A glutamate sits among the aromatic rings of our binding site, a negative charge on a mostly helical surface that is otherwise rich in leucine, isoleucine and proline and fringed with arginines. It belongs to YuxK, a DCC family thiol-disulfide oxidoreductase from Alphaproteobacteria.

Here is the target: MTHDNAVTAYFDGLCPICVHEMAHYAQAAPALIQLHDCNGEIPDDIDRDSALASLHVRLPDGAIVDGWLAFIAIWERMPGRHWRWLAALTRPAPIRIPLNRIYLWLAPYRPRRNCRDGVCATDRR

And here is our starting minibinder, 63 residues long: SDEMKELILEFGEKMMEVATKGAEAFEKEAIENGMSGEEARAIAKLFVAIFYIKYVLKAILPN

The two are predicted to dock like this:
């Protein structure tokens, strides 16, 4: 059942580390955190290449946040006060912006399944 | 799964390298903009710790 405060996380389903992290969130807060794999159909207002490069989250009012802000939106909905502390600690721009830059610098190094002609392997860098 | 743990740990090594370099870039820029060296260093260490918790600690701890 979709909650009024629920969010949808648009993530790269071919990234095993991303799948692992998103599964943890959705299992911990299934009423509040819905998952959508960006490798299939995606909404017109989300660019696929951007969503594969960084996490995108649709907020309850319909707005899209990405990068570290998307993680904050998820953490604010997680059970346990350590998640709320992490969200609050990293929300101010002087902290959030540098963290987001580091997060984006990590994007090309995340392992990703490479599927060609029905053959899949995890591309490690 | 064992493959997943290997991927997380291998990525964790790369993540620590990138996070350390990014935190050092932050520290240098912060000092150039007038932040005390002590404060800039402390914040840089916090950045590295946050990425370690986010990407590495889950693979090692049973929770």
């Amino acid at each position: 059942m979709t909650h009024d405060n629920a969010v949808t996380a648009y993530f790269d389903g071919l990234c095993p580390i991303c799948v692992h992290e998103m599964a943890h969130y959705a299992q911990a807060a299934p009423a509040l955190i819905q998952l959508h794999d960006c490798n299939g159909e995606i909404p017109d207002d989300i660019d696929r290449d951007s969503a594969l490069a960084s996490l995108h989250v649709r907020l309850p009012d319909g707005a899209i946040v990405d990068g570290w802000l998307a993680f904050i939106a998820i953490w604010e909905r997680m059970p346990g006060r350590h998640w709320r502390w992490l969200a609050a600690l990293t929300r101010p721009a002087p902290i959030r912006i540098p963290l987001n830059r580091i997060y984006l610098w990590l994007a090309p190094y995340r392992p990703r399944r490479n599927c060609r002609d029905g053959v899949c392997a995890t591309d490690r860098r | 799964s064992d493959e997943m743990k290997e991927l997380i740990l291998e990525f964790g090594e790369k993540m620590m390298e990138v996070a350390t370099k990014g935190a050092e870039a932050f520290e240098k820029e912060a000092i150039e903009n007038g932040m005390s060296g002590e404060e800039a260093r402390a914040i840089a260490k916090l950045f590295v710790a946050i990425f370690y918790i986010k990407y590495v600690l889950k693979a090692i701890l049973p929770n």

That glutamate is the target's Glu21, and the binder covers the site with two helices. All the structures and binding effects we discuss are computed, and none is measured. We compare each mutant with the reference, meaning the best design so far.

## Mutant 1: K54H

In terms of predicted binding, K54H is a step backward from the reference. Lys54, on the binder's second helix, forms a salt bridge with the target's Glu21 and lies against Trp68, Phe71 and Trp75. Histidine, shorter and mostly uncharged, offers a hydrogen bond instead, and of those rings it keeps only Trp75. These losses plausibly outweigh the contacts gained elsewhere, and we keep the starting design.

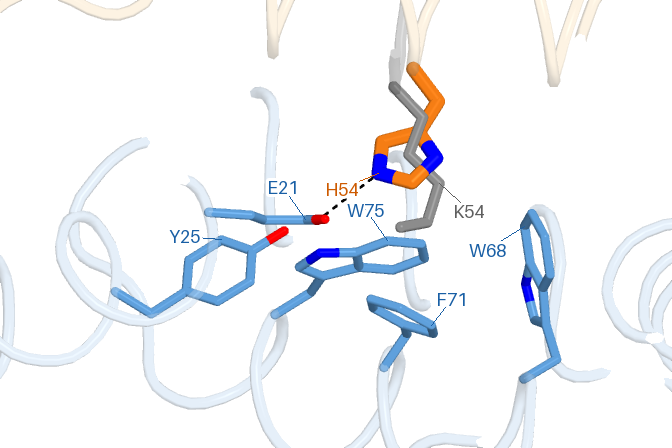
K54H beside target Glu21, Trp68, Phe71 and Trp75, with the old side chain gray, the new one orange and the target's residues blue. Here and below, any dashes link polar atoms that lie close in one sampled model; only those that persist from model to model count as bonds in the text.

## Mutant 2: E6G

Taken on its own, E6G appears to disfavor modelled binding strongly. Glu6, on the binder's first helix, has no steady contact with the target, yet the mutant cannot be placed with confidence. The contacts don't explain this, though flexible glycine may destabilize the helix.

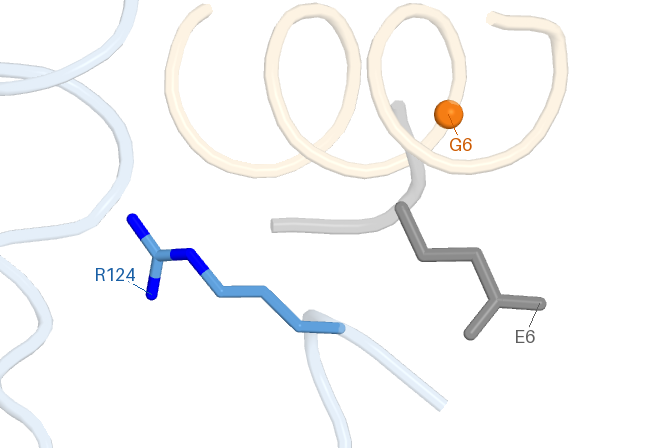
E6G, shown with target Arg124.

## Mutant 3: Y55H

With Y55H, affinity for the target is expected to fall sharply. Tyr55, on the binder's second helix, only grazes the target's Glu21, Tyr103, Leu106 and Arg110, but with histidine there, no reliable complex emerges. Perhaps the larger ring fills space or braces neighboring side chains in a way histidine cannot.

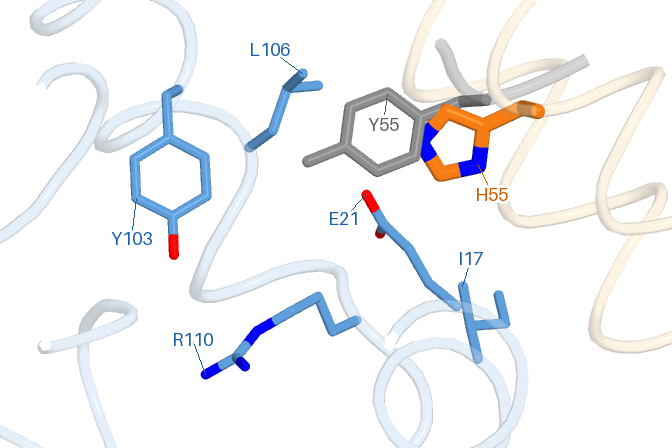
Y55H among target Glu21, Tyr103, Leu106 and Arg110.

## Mutant 4: E3D/L7Y

For predicted binding, E3D/L7Y is a long step backward. On the binder's first helix, Glu3 just brushes the target's Arg124, while Leu7 nestles among target Pro16, Pro111, Thr122 and Arg124. The mutant's position on the target is uncertain. Tyrosine may be too bulky for that niche, but we cannot separate the two replacements.

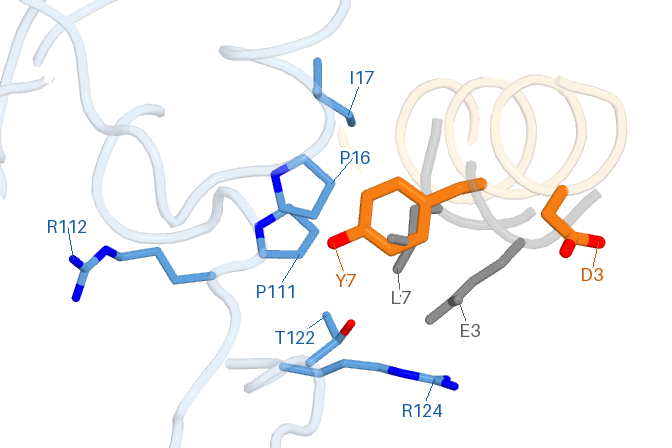
E3D/L7Y with target Pro16, Pro111, Thr122 and Arg124.

## Mutant 5: E3W

By itself, E3W is predicted to disfavor binding heavily. The binder's Glu3 has little contact to lose, so the interface does not tell us why the modelled complex becomes unreliable. An acidic residue generally suits the start of a helix, and a large, oily ring may be poorly tolerated there.

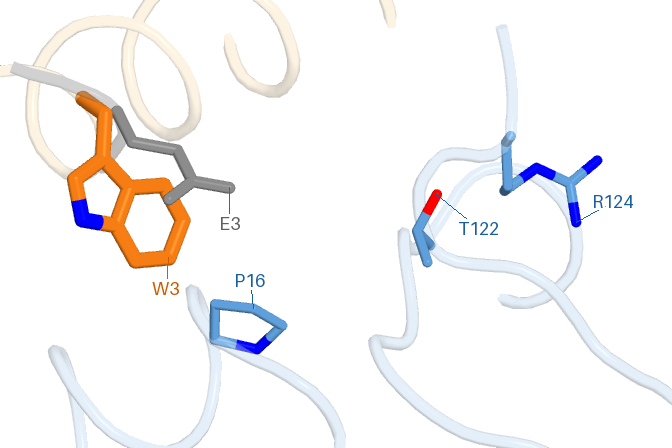
E3W with target Pro16, Thr122 and Arg124.

## Mutant 6: V18S/L46K

With V18S/L46K, we expect affinity to decrease steeply. The binder's Val18, on the first helix, rests against target Trp105, Leu106 and Tyr109, and its Leu46, on the second, meets target Leu89. Both become polar, and no dependable arrangement is found. Lost hydrophobic packing is a likely cause, at either position or both.

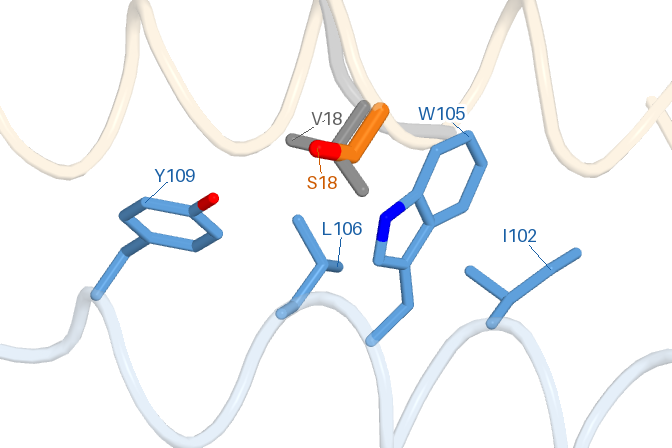
V18S with target Trp105, Leu106 and Tyr109.

## Mutant 7: E10K/K54H

In terms of computed binding, E10K/K54H is a major setback. Glu10, on the binder's first helix, forms a salt bridge with target Arg124, as binder Lys54 does with target Glu21. The mutant gives up both and has no trustworthy placement. K54H alone costs less, which implicates E10K, presumably because lysine repels the arginine. The starting design is still our reference.

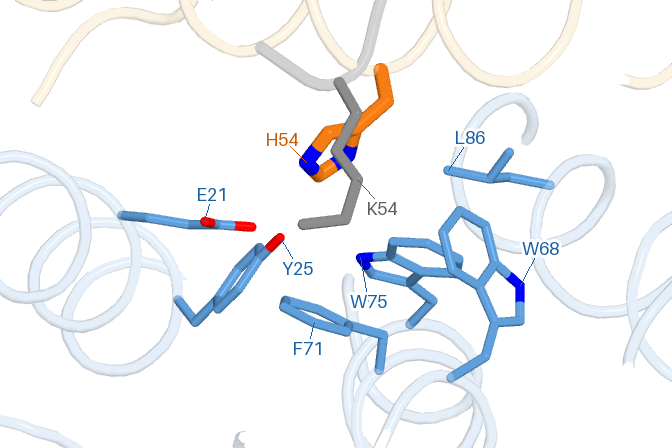
K54H with target Glu21, Trp68, Phe71 and Trp75.

## Mutant 8: K54H/A59F

Taken as a pair, K54H/A59F appears to favor modelled binding greatly. Ala59, late in the binder's second helix, has no steady partner, whereas phenylalanine reaches the target's His20 and Glu21. The binder's His54 lacks the lysine's salt bridge and sits against target Trp68, Trp75 and Leu86. Nearby, binder Leu57 picks up target His82, and binder Lys58 picks up target Phe71, though some contacts lapse elsewhere.

Since K54H alone ranks worse, the gain points to A59F, whose ring probably covers surface that alanine leaves open. Whether it needs the histidine is untested. We carry both forward as the new reference.

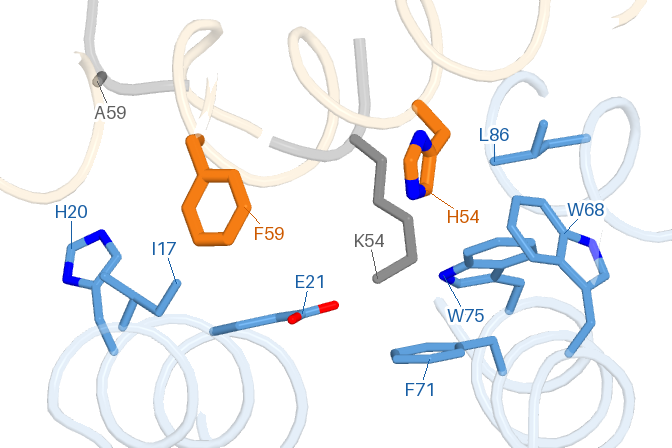
K54H/A59F with target His20, Glu21, Trp68, Trp75 and Leu86.

## Mutant 9: M4D/F47M

With M4D/F47M, affinity is predicted to decrease. On the binder's first helix, position 4 trades packing against target Pro16 and His20 for a salt bridge with target Arg113. On the second, Met47 keeps the phenylalanine's contacts with target Pro98 and Leu99 but drops Ile95. The new charge pair may not repay the lost packing, although either replacement could be responsible. We keep neither.

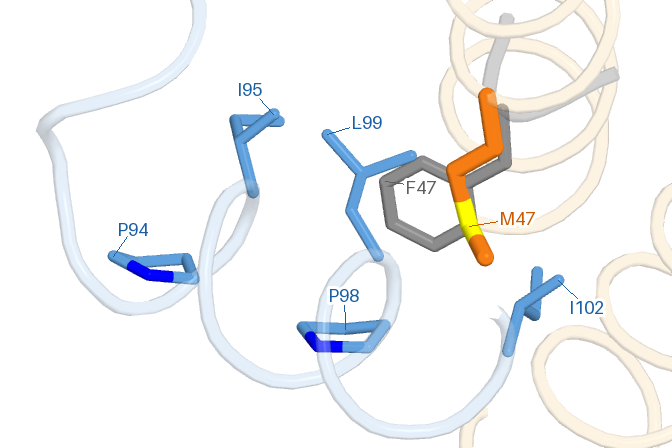
F47M with target Ile95, Pro98 and Leu99.

## Mutant 10: F47L

In terms of predicted binding, F47L is an improvement over the reference. Leucine holds the target's Pro98 and Leu99 and lets go of Ile95, while binder Met4 gains target Ile17. Methionine at position 47 has the same partners in the previous mutant, so these contacts alone don't explain the gain. A compact, branched side chain may simply seat the helix better. F47L joins the reference.

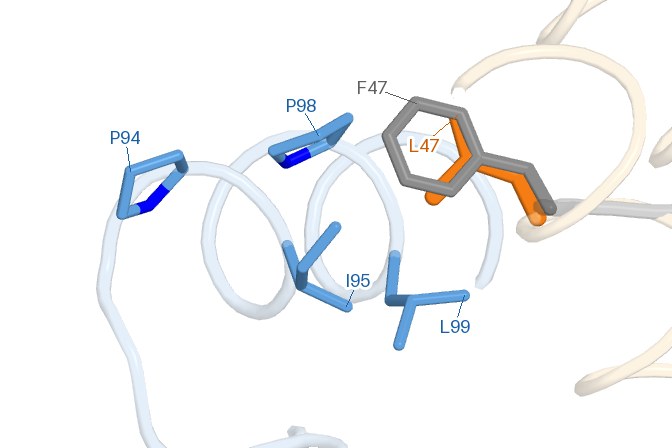
F47L with target Ile95, Pro98 and Leu99.

## Mutant 11: F11M/E29G

Taken together, F11M/E29G appears to disfavor computed binding severely. On the binder's first helix, Phe11 lies against target Ile17, Tyr109 and Arg110, and binder Glu29 forms a salt bridge with target Arg101. The mutant finds no convincing position. The missing ring, the missing charge and a glycine within the helix could each contribute.

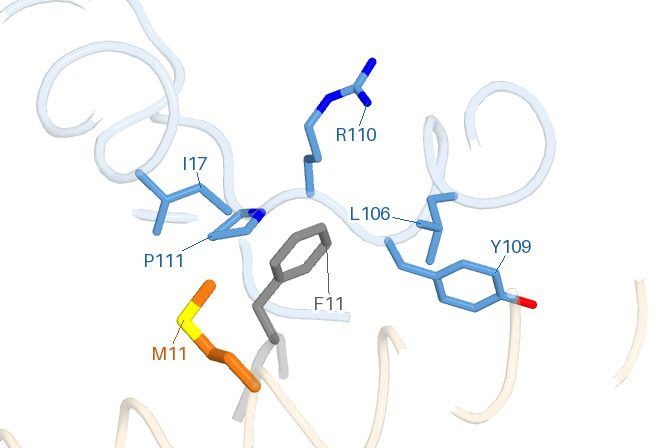
F11M, laid onto the reference's pose, with target Ile17, Tyr109 and Arg110.

## Mutant 12: F11I/F59V

With F11I/F59V, we expect a large drop in affinity. The binder loses the Phe11 ring along with the Phe59 ring, which covers target His20 and Glu21, and the complex can no longer be modelled reliably. Isoleucine and valine are shorter and branch near the backbone, so they may fail to span these gaps. How the loss divides between them is unknown.

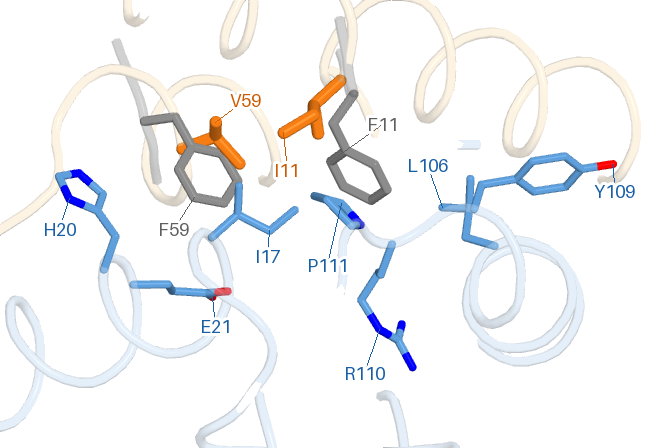
F11I/F59V, laid onto the reference's pose, with target Ile17, His20, Glu21 and Tyr109.

## Mutant 13: M4L

For predicted binding, M4L is neither a gain nor a loss. Leucine touches the target's Pro16, Ile17 and His20 just as methionine does, while other contacts come and go elsewhere. Either medium-sized hydrophobic side chain seems to serve, and the reference keeps Met4.

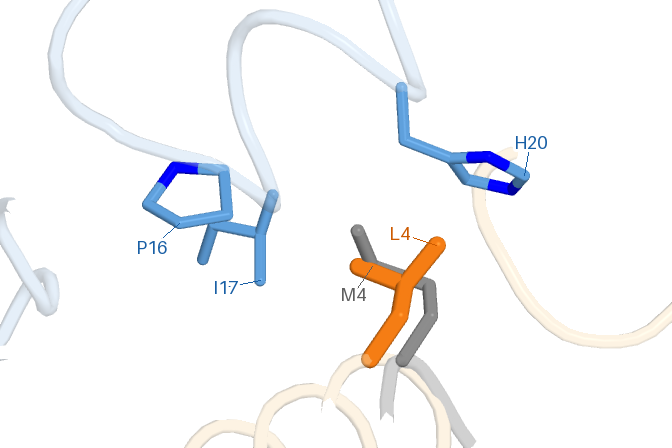
M4L with target Pro16, Ile17 and His20.

## Mutant 14: L47S/K58G

As a pair, L47S/K58G appears binding-neutral in the predictions. The binder's Ser47 only skims target Pro98 and Leu99, where leucine sits snugly. Further along the second helix, Gly58 gives up the lysine's salt bridge with target Glu21 and its contact with Phe71. New packing, including binder Phe11 against target Leu106 and binder Leu46 against target Ile95, may compensate, but the contacts don't fully explain such tolerance. The reference stands.

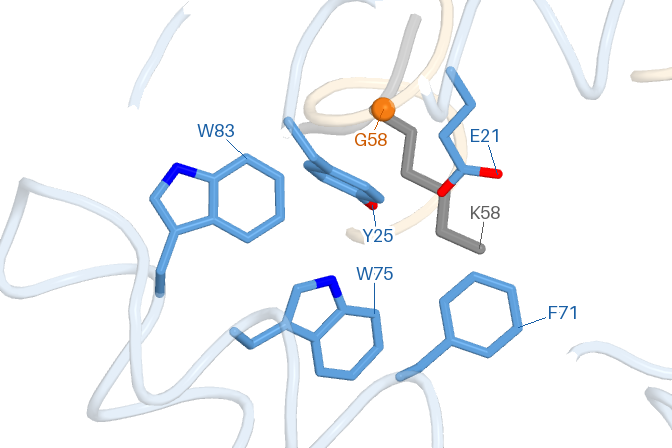
K58G with target Glu21, Tyr25, Phe71 and Trp83.

## Mutant 15: F11M/F59Q

With F11M/F59Q, affinity is predicted to fall a long way. Flexible chains replace the binder's rings against target Ile17, Tyr109 and Arg110 on one side and His20 and Glu21 on the other, leaving the bound arrangement in doubt. Broad aromatic surfaces probably matter here, though again two positions change at once.

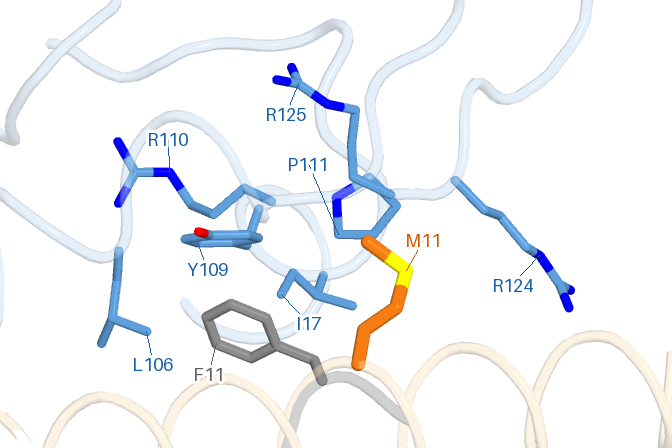
F11M, laid onto the reference's pose, with target Ile17, Leu106, Tyr109 and Arg110.

## Mutant 16: F11W/K58V

In terms of modelled binding, F11W/K58V improves on the reference. The binder's Trp11 retains target Ile17, Tyr109 and Arg110 and adds Leu106. Its Val58 lacks the lysine's salt bridge and Phe71 contact, but fits against target Glu21, Tyr25 and Trp83, with a backbone hydrogen bond to His20. Added hydrophobic contact may outweigh some packing lost by binder His54 and Phe59. Neither replacement can claim the credit alone, and we keep both.

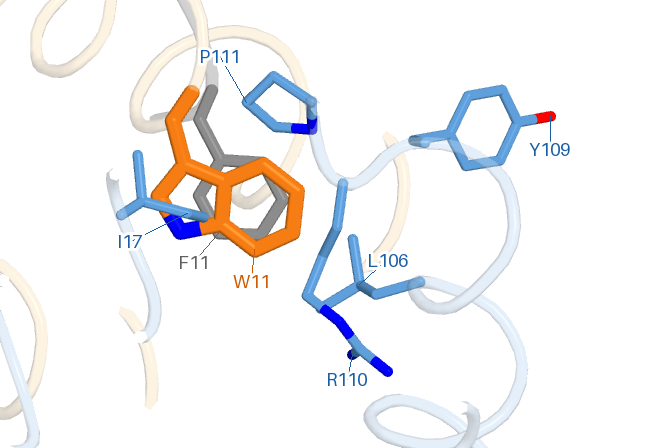
F11W with target Ile17, Leu106, Tyr109 and Arg110.

## What this target wants

Our best design overall carries F11W/F47L/K54H/K58V/A59F and is predicted to bind far better than the start.

Its sequence is: SDEMKELILEWGEKMMEVATKGAEAFEKEAIENGMSGEEARAIAKLLVAIFYIHYVLVFILPN

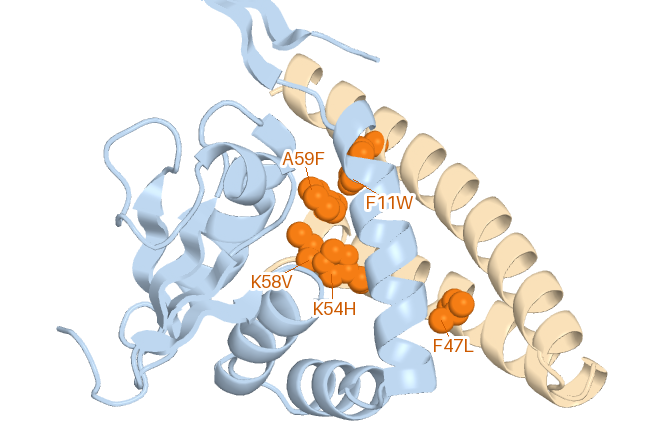
The whole final complex, with the target pale blue, the binder pale orange and the side chains that differ from the start as orange spheres.

On the binder's first helix, the predictions favor a large aromatic residue at position 11, facing target Ile17, Leu106 and Tyr109. Every mutant without that ring fares badly, though each carries a second replacement. Around it they favor methionine or leucine at 4 and, on the evidence of paired changes, leucine at 7 and valine at 18. Binder glutamates at 6 and 10 pair with target Arg124, and the one at 29 with target Arg101.

On the second helix, the predictions favor phenylalanine at 59, against target His20, and leucine over phenylalanine at 47, against target Pro98 and Leu99. The binder's Leu46, Ile50 and Phe51 complete that hydrophobic face. The target's Glu21 does not seem to require a salt bridge: in the final model it takes a hydrogen bond from binder His54 and lies against binder Val58, although both replacements rank well only in combination with others.

The predictions warn against a positive charge at binder position 10 and against giving up the rings at 11 and 59. They also disfavor tryptophan at 3, glycine at 6 and histidine at 55, so a residue that scarcely meets the target is not necessarily free to change.